# Substitutions in a minibinder against the UPF0102 protein IAD51_02480

A phenylalanine in a loop, flanked by a leucine and a glycine, is the most distinctive residue of this site on IAD51_02480, a UPF0102 protein from Candidatus Limadaptatus. The site also takes in the end of a helix, neighboring strands and a turn with consecutive glycines. Every structure and binding effect described here was predicted by computation, and none was measured.

Target sequence: MNRRAAGYIAEELAARRLEKDGYRILARNEKCAGVEVDIIAAEGGDLVFAEVKASSSEFASPAEHITREQRRRYVRAAKAYVQAHSLFGVNVRFDAVEVRDGAVTVIRGAFDAEG

Starting binder, 65 residues: MTKEEKELREDVRESLIEAAKKGRNLEPVFLIWYELTKSYNNEAYVKLVEEVYKEVEEELRKAKQ

Modelled complex:
């Protein structure tokens, strides 16, 4: 299975799991300020920007690989999305969804802008 | 009305008014707020968003008259 097909399958599994967990998908593969966001969703009243990470069971946690640069890119994307849709006062959250051998792990608040 | 409901009302109203000031279609803004409140699973909040949307639409319609 090539990487593009595997990534597509992982994103589909992630989206289905998020929907089962009560997320409402607003957009997928949305480009905001030059950053492609895998999934934008509503959950618990929050506007969620979620990154899907497909792994072959090599590492324990995708959150451990979230760099300062990646955090800044997703924050920039979130600001652009909010501005483009005139969303005043919306709470923003950043999640990660790991897909490993068909198993899905959702990490709510994988990183935030605290501080 | 609760503090949270008052804050939600203000946020939704300001979102819609900002969109109107920028000449944007209001429906996409409303739909995102609708989905946010549905994800919170509180029907009172969903109804509040719907009410604010109707109020803003009527205000804008009257301002054109």
């Amino acid at each position: 299975m090539n990487r593009r097909a595997a990534g597509y399958i992982a994103e589909e599994l992630a989206a289905r799991r998020l929907e089962k967990d009560g997320y409402r998908i607003l957009a997928r593969n949305e480009k905001c300020a030059g950053v492609e966001v895998d999934i934008i969703a509503a959950e618990g009243g929050d506007l969620v920007f979620a990154e899907v990470k497909a792994s072959s069971s090599e590492f324990a946690s995708p959150a451990e690989h979230i760099t300062r640069e990646q955090r800044r890119r997703y924050v920039r994307a979130a600001k652009a999305y909010v501005q483009a849709h005139s969303l005043f006062g919306v709470n923003v959250r950043f999640d990660a969804v790991e897909v490993r051998d068909g198993a899905v792990t959702v990490i709510r608040g994988a990183f935030d802008a605290e501080g | 009305m609760t503090k949270e409901e008052k804050e939600l009302r203000e946020d939704v109203r300001e979102s819609l008014i900002e969109a109107a000031k920028k000449g944007r279609n209001l429906e996409p803004v409303f739909l995102i707020w609708y989905e946010l409140t549905k994800s919170y699973n509180n029907e009172a909040y969903v109804k509040l968003v719907e009410e604010v949307y109707k109020e803003v639409e009527e205000e804008l319609r009257k301002a054109k008259q």

The binder's first helix lay along the target's S86–G89 loop, while its second reached from target Y81 to the G44–G45 turn. Each round altered the running best, initially the starting design, and was judged against it. Substitutions always refer to the binder; both chains began with an R24.

## Round 1: S39Y

Binder S39, in the second helix, sat against target R24, A42 and E43 and hydrogen-bonded to the backbone of E43, G44 and G45. Binding-wise, the S39Y variant was predicted to be severely impaired. It could not be placed reliably on the target. A tyrosine ring probably cannot fit where serine's short hydroxyl reached into the turn.

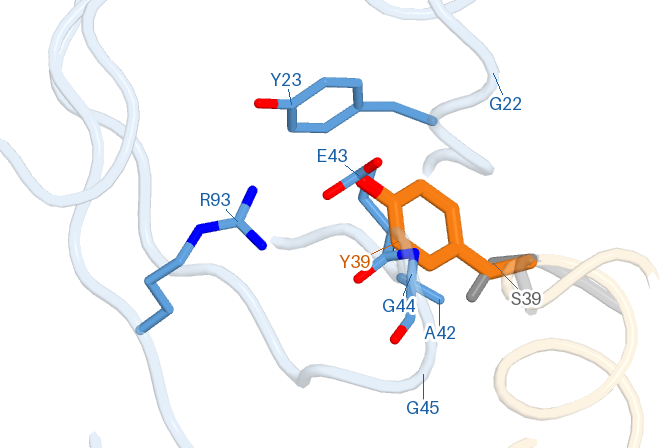
S39Y laid onto the earlier pose near target A42–G45, with the old side chain gray, the new one orange and target residues blue. In every panel, a dashed line is a polar contact in that particular model; the description keeps to bonds found in a majority of the models.

## Round 2: D11E, E14W and R24H

In the first helix, D11 touched target G89 and E14 touched F88. The binder's loop residue R24 contacted target A84 and hydrogen-bonded to S86 and the Q83 backbone. Modeling suggested that, upon these substitutions, the binder lost much of its affinity. No dependable pose emerged, and the blame could not be assigned to any one change.

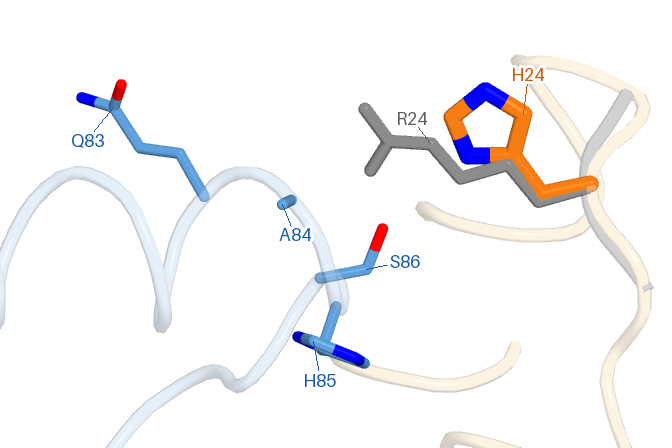
R24H laid onto the earlier pose, beside target Q83–S86.

## Round 3: D11N

Binder D11 rested against target G89. Swapping its carboxylate for an amide gave predicted affinity parity, and the starting design stayed. N11 touched both F88 and G89, with no evident benefit. The negative charge seemed dispensable beside this uncharged loop.

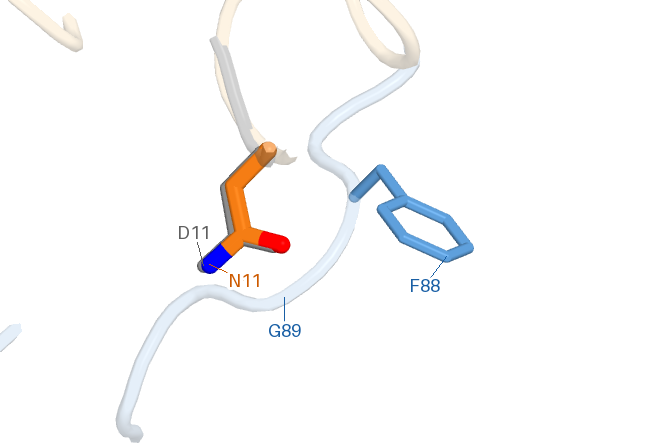
D11N beside target F88 and G89.

## Round 4: E14D, R24M and L36N

Binder E14 met target F88, and binder R24 met Q83, A84 and S86. L36, in the second helix, nestled among target A42, D46, L47 and V90. In comparison to the running best, this variant showed a large predicted loss of affinity. Its position on the target was uncertain. A polar asparagine in a mostly hydrophobic patch was a plausible cause, though it was not tested alone.

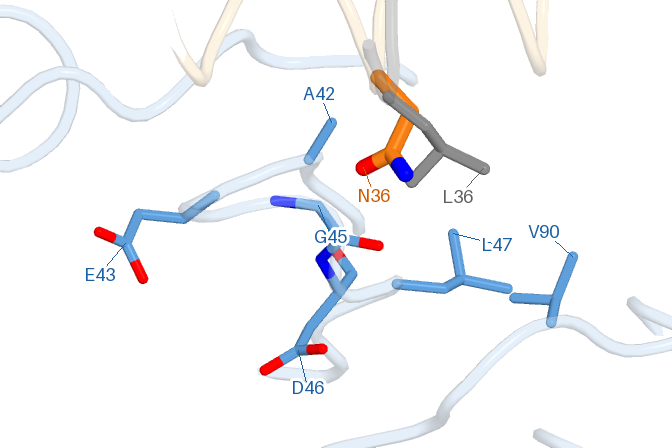
L36N laid onto the earlier pose, near target A42, D46, L47 and V90.

## Round 5: E35Q

Binder E35, in the second helix, lay against target R24 and L26 and formed a salt bridge with the arginine. Binding-wise, the E35Q variant was predicted to be impaired. Q35 kept both neighbors and hydrogen-bonded to target R24. Since glutamine has nearly the shape of glutamate, the missing charge was the likely cost.

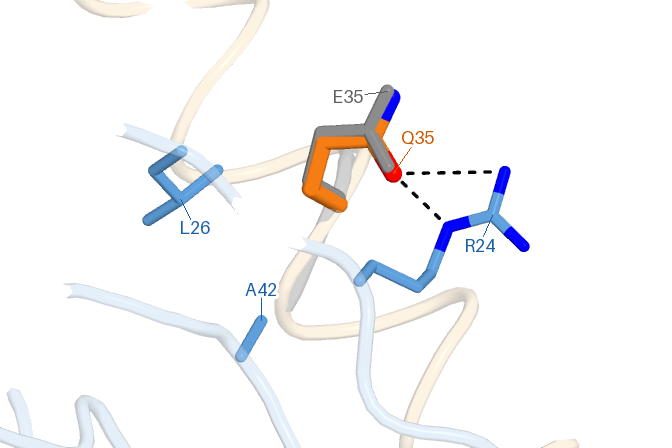
E35Q with target R24, L26 and A42.

## Round 6: S39G

Binder S39 hydrogen-bonded to the backbone of the target's E43–G45 turn. Modeling suggested that, upon S39G, the binder's affinity fell sharply. No trustworthy pose was found. Glycine lacks the hydroxyl and tends to loosen helices, so smallness alone was apparently not enough.

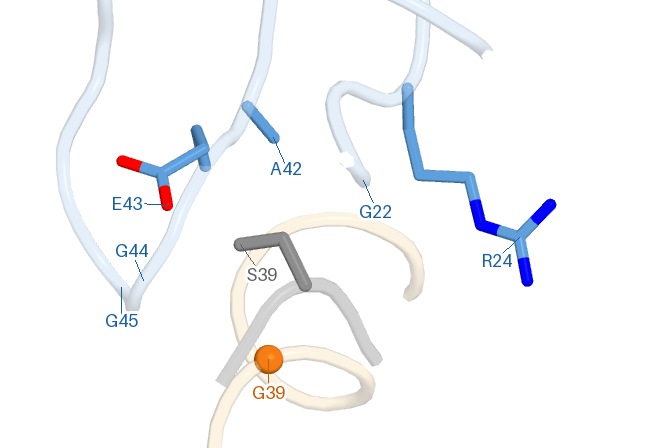
S39G near target R24 and A42–G45.

## Round 7: Y40A

Binder Y40, in the second helix, leaned on target G44 and G45. Trimming it to alanine gave a predicted affinity gain, and this variant became the running best. A40 only grazed the glycines. The contacts did not explain the gain; perhaps the ring had sat awkwardly at the turn, or alanine favored the helix more.

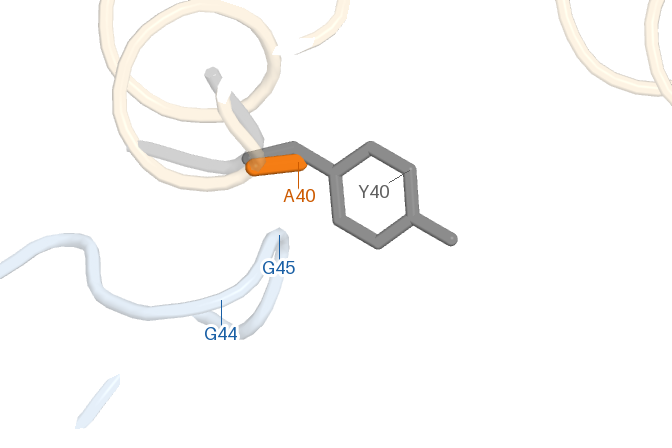
Y40A beside target G44 and G45.

## Round 8: S15M, I32S and L36Y

Binder S15, in the first helix, hydrogen-bonded to the backbone of target S86 and F88. In the second helix, I32 lay against target Y81, H85 and L87, and L36 occupied the patch around L47. In comparison to the running best, this variant showed a steep drop in computed affinity. It had no convincing pose. Losing a hydroxyl, shrinking a hydrophobic contact and crowding the patch could each have contributed.

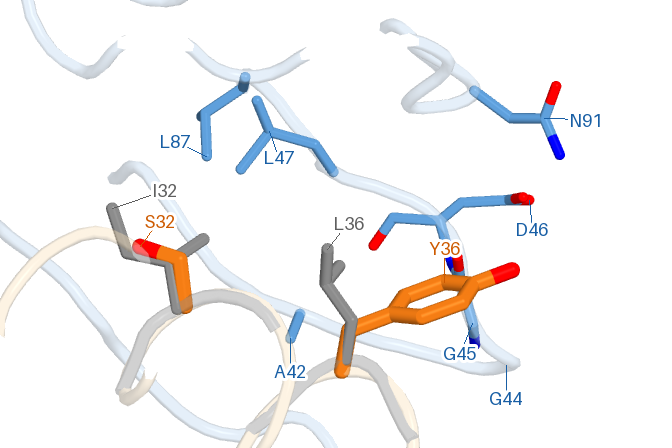
L36Y and I32S laid onto the earlier pose, near target A42, D46, L47 and L87.

## Round 9: E14W

Binder E14 lay against the ring of target F88. Binding-wise, the E14W variant was predicted to be weaker. W14 still touched F88 but found no other partner. Pairing aromatic rings can look attractive, yet the rigid indole may have fitted less comfortably than a flexible chain.

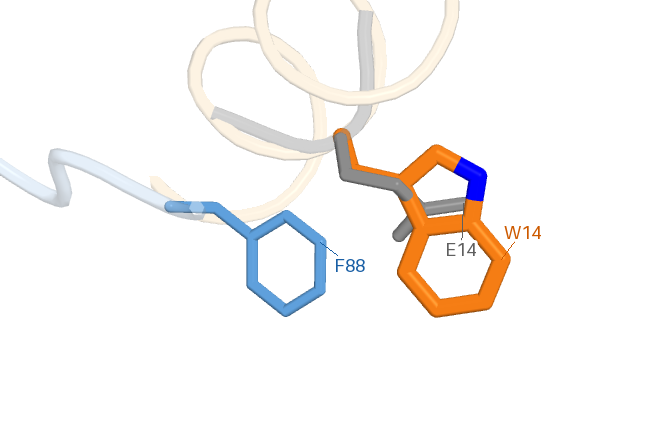
E14W beside target F88.

## Round 10: L36Y

Binder L36 sat in the patch around target A42, D46 and L47. Modeling suggested that, upon L36Y alone, the binder lost a great deal of affinity. The pose changed, leaving Y36 against target R24, I25 and L26. Tyrosine was probably too large for the leucine's place, and this could have sufficed to explain round 8.

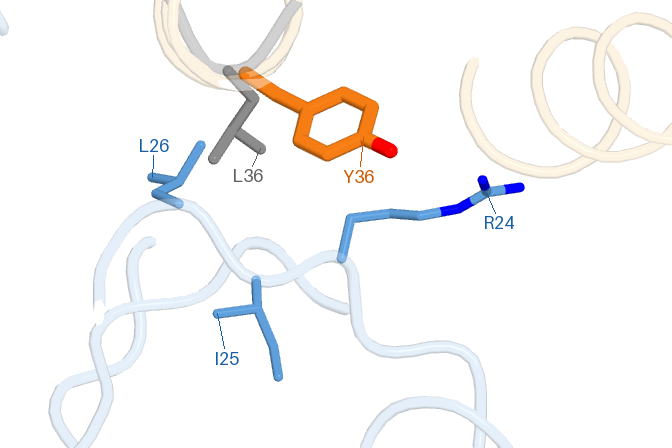
L36Y near target R24, I25 and L26, with the old binder laid onto the new pose.

## Round 11: D11N, E14M and R24N

Binder D11 now touched target F88 and G89, and E14 touched F88. Binder R24 contacted A84 and hydrogen-bonded to Q83 and S86. Together the substitutions gave a predicted affinity gain, and the variant became the running best, carrying Y40A with it.

N11 and M14 kept their predecessors' contacts. N24 merely brushed target A84, while binder K22, in the first helix, gained a hydrogen bond to the Q83 backbone. Methionine may have offered F88 a pliable nonpolar surface, and lysine may have taken over the arginine's role. Neither idea was tested separately, although D11N alone had earlier made little difference.

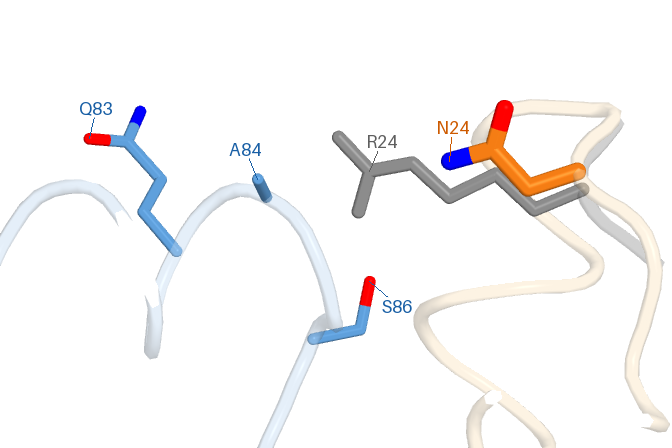
R24N with target Q83, A84 and S86.

## Round 12: K6R

Binder K6, early in the first helix, had no lasting contact with the target. In comparison to the running best, the binder carrying K6R showed essentially no change in predicted affinity, and it was not kept. R6 made no steady contact either, as might be expected of a like-charged swap away from the interface.

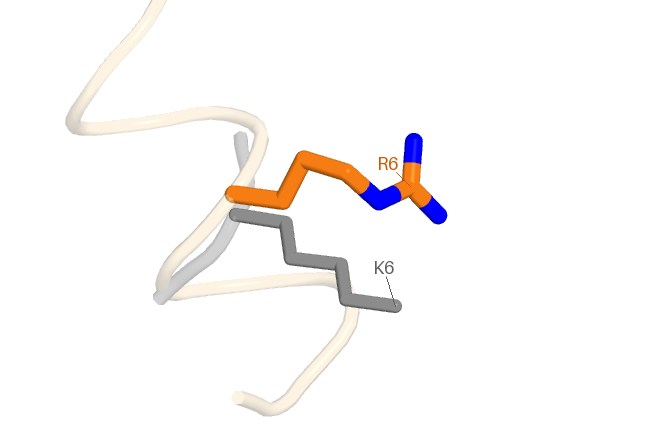
K6R, with no target residue near enough to draw.

## Round 13: E4S

Binder E4, near the start of the same helix, also lay clear of the target. Binding-wise, the E4S variant was predicted to be about unchanged, and it was set aside. S4 stayed out of contact. Binder E35 lost its packing against target R24, for no clear reason and at no apparent cost.

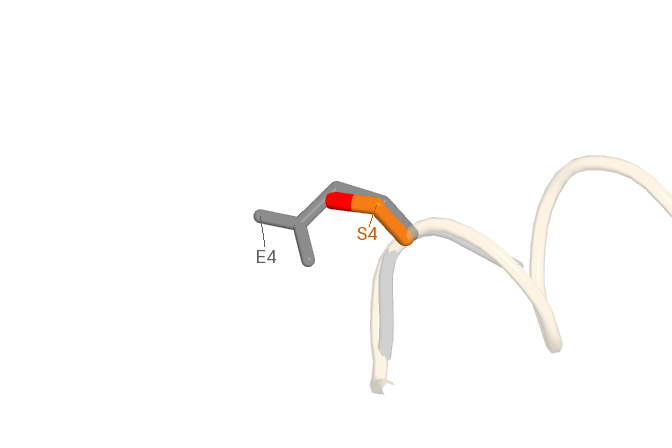
E4S, with no target residue near enough to draw.

## Round 14: E18G, V29P and L36P

Binder E18, in the first helix, now only skimmed target S86. In the second, V29 lightly touched H85 and L87, and L36 contacted A42, D46 and L47. Modeling suggested that, upon these substitutions, the binder's affinity dropped heavily. No reliable pose remained. Proline cannot donate a backbone hydrogen bond and glycine adds flexibility, so the helices themselves may have suffered.

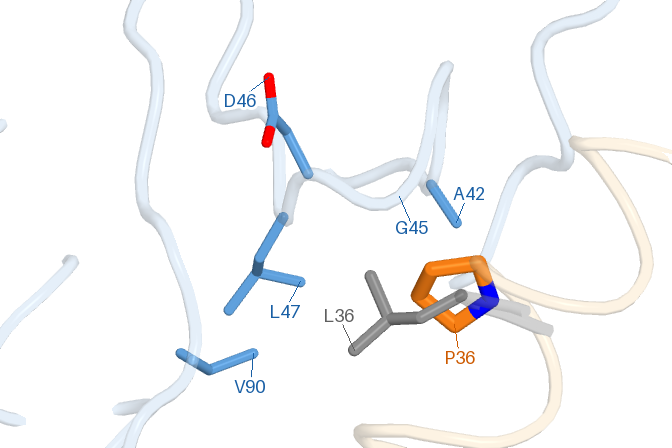
L36P laid onto the earlier pose, near target A42, D46, L47 and V90.

## Round 15: S15R

Binder S15 hydrogen-bonded to the backbone of target S86 and F88. Replacing it with arginine gave a large predicted affinity loss. R15 touched and hydrogen-bonded to S86, but binder N11 and M14 both left F88, and K22 lost its bond to Q83. The long side chain probably pushed the first helix off the loop.

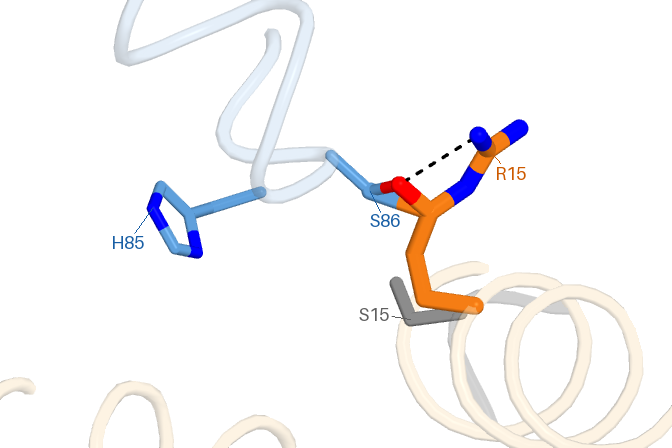
S15R near target H85 and S86, with the old binder laid onto the new pose.

## Round 16: M14L, E18S and L36Q

Binder M14 rested on target F88, E18 grazed S86, and L36 lay among A42, D46 and L47. In comparison to the running best, this variant showed a major loss of predicted affinity. Where it would sit was unclear. A polar residue at position 36 was again a suspect, but the accompanying changes prevented a firm attribution.

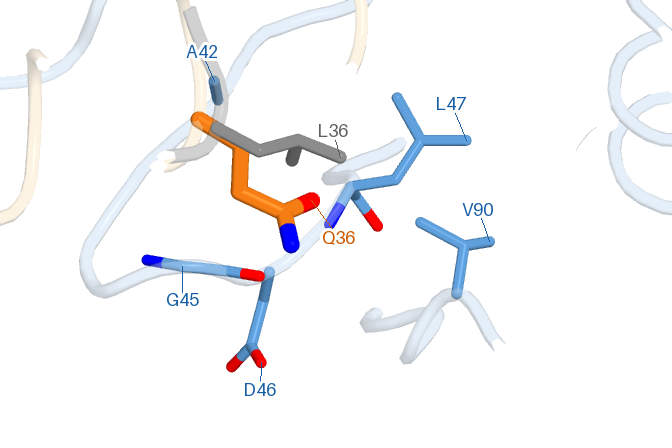
L36Q laid onto the earlier pose, near target A42, D46, L47 and V90.

## Round 17: E18K, K22H and S39V

Binder E18 brushed target S86, K22 hydrogen-bonded to S86 and the Q83 backbone, and S39 bonded to the E43–G45 backbone. Binding-wise, the variant was predicted to be badly impaired.

K18 settled against S86, which H22 hardly reached. V39 touched A42 and E43 without serine's hydrogen bonds. Binder K38 also left target R24, while N11 gained a bond to the G89 backbone. The hydrogen bonds lost at positions 22 and 39 probably outweighed the additions, in unknown shares.

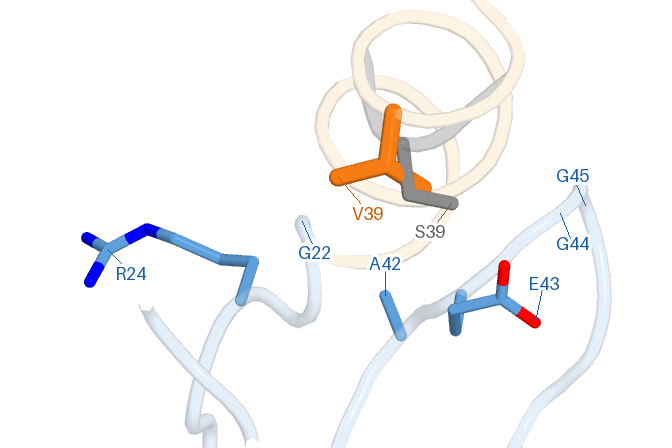
S39V near target R24 and A42–G45.

## Round 18: L36R

Binder L36 contacted target A42, D46 and L47. Modeling suggested that, upon L36R, the binder lost much of its affinity. No credible pose was obtained. Despite the nearby acidic D46, a long, charged side chain apparently did not suit this snug, largely nonpolar patch.

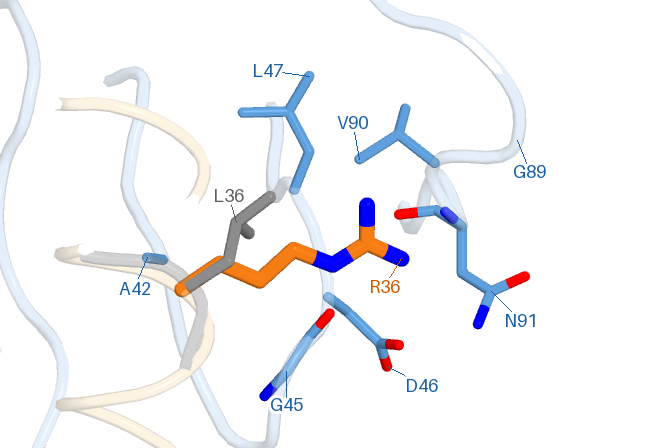
L36R laid onto the earlier pose, near target A42, D46, L47 and V90.

## Round 19: A40R

Binder A40 made only glancing contact with target G44 and G45. Exchanging it for arginine gave predicted affinity parity, so alanine stayed. R40 lay against G45, and binder N11 gained a hydrogen bond to the G89 backbone. Size alone was therefore unlikely to have been tyrosine's drawback; arginine can bend aside and, like alanine, favors helices.

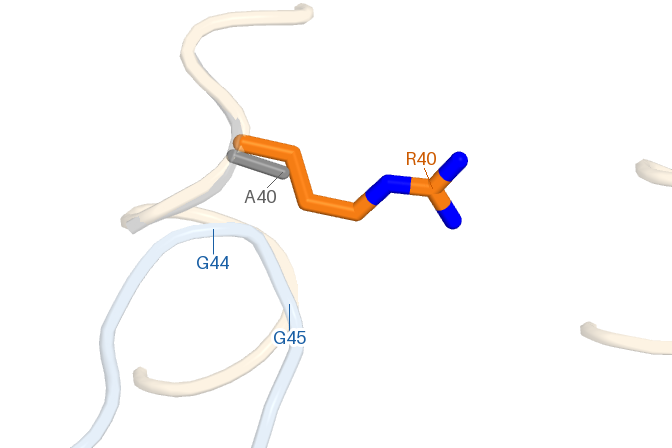
A40R beside target G44 and G45.

## The overall best

The design from round 11, carrying D11N, E14M, R24N and Y40A, was the best overall. Its interface was modeled with confidence, and it was predicted to bind better than the starting design.

Final sequence: MTKEEKELRENVRMSLIEAAKKGNNLEPVFLIWYELTKSANNEAYVKLVEEVYKEVEEELRKAKQ

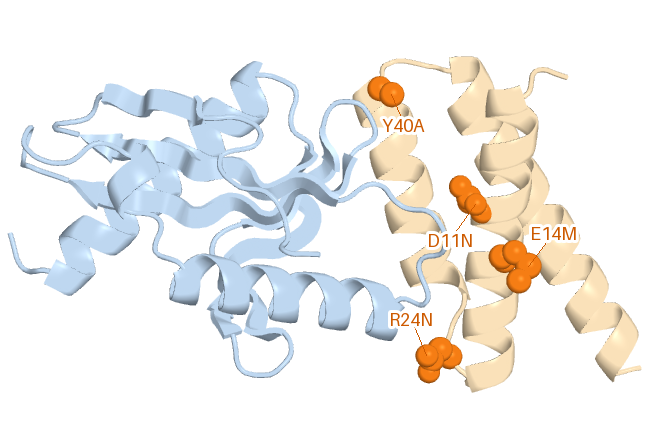
The final complex, with the target pale blue, the binder pale orange and side chains that differ from the start as orange spheres.

## What this target wants from a binder

The predictions favored serine at binder positions 15 and 39, where it could hydrogen-bond to the target backbone at S86 and F88 and at the E43–G45 turn. Between these anchors they favored leucine at 36, against target A42, D46 and L47, and a negative charge at 35, paired with target R24. Binder I32 and W33 added hydrophobic contact with target L87 and V90 respectively, and K38 lay against target R24, though none was varied alone.

The favored combination along the target's Q83–G89 stretch was N11 and M14 against F88, K22 bonding to Q83 and S86, and asparagine at binder position 24. Alanine or arginine was preferred to tyrosine at 40, while positions 4 and 6 tolerated the changes tried.

The predictions argued against bulk at 15 or 39, losing the hydroxyl at 39, tryptophan at 14, neutralizing 35, and aromatic or charged residues at 36. Polar residues and proline at 36 also looked unfavorable, though they were seen only alongside other substitutions.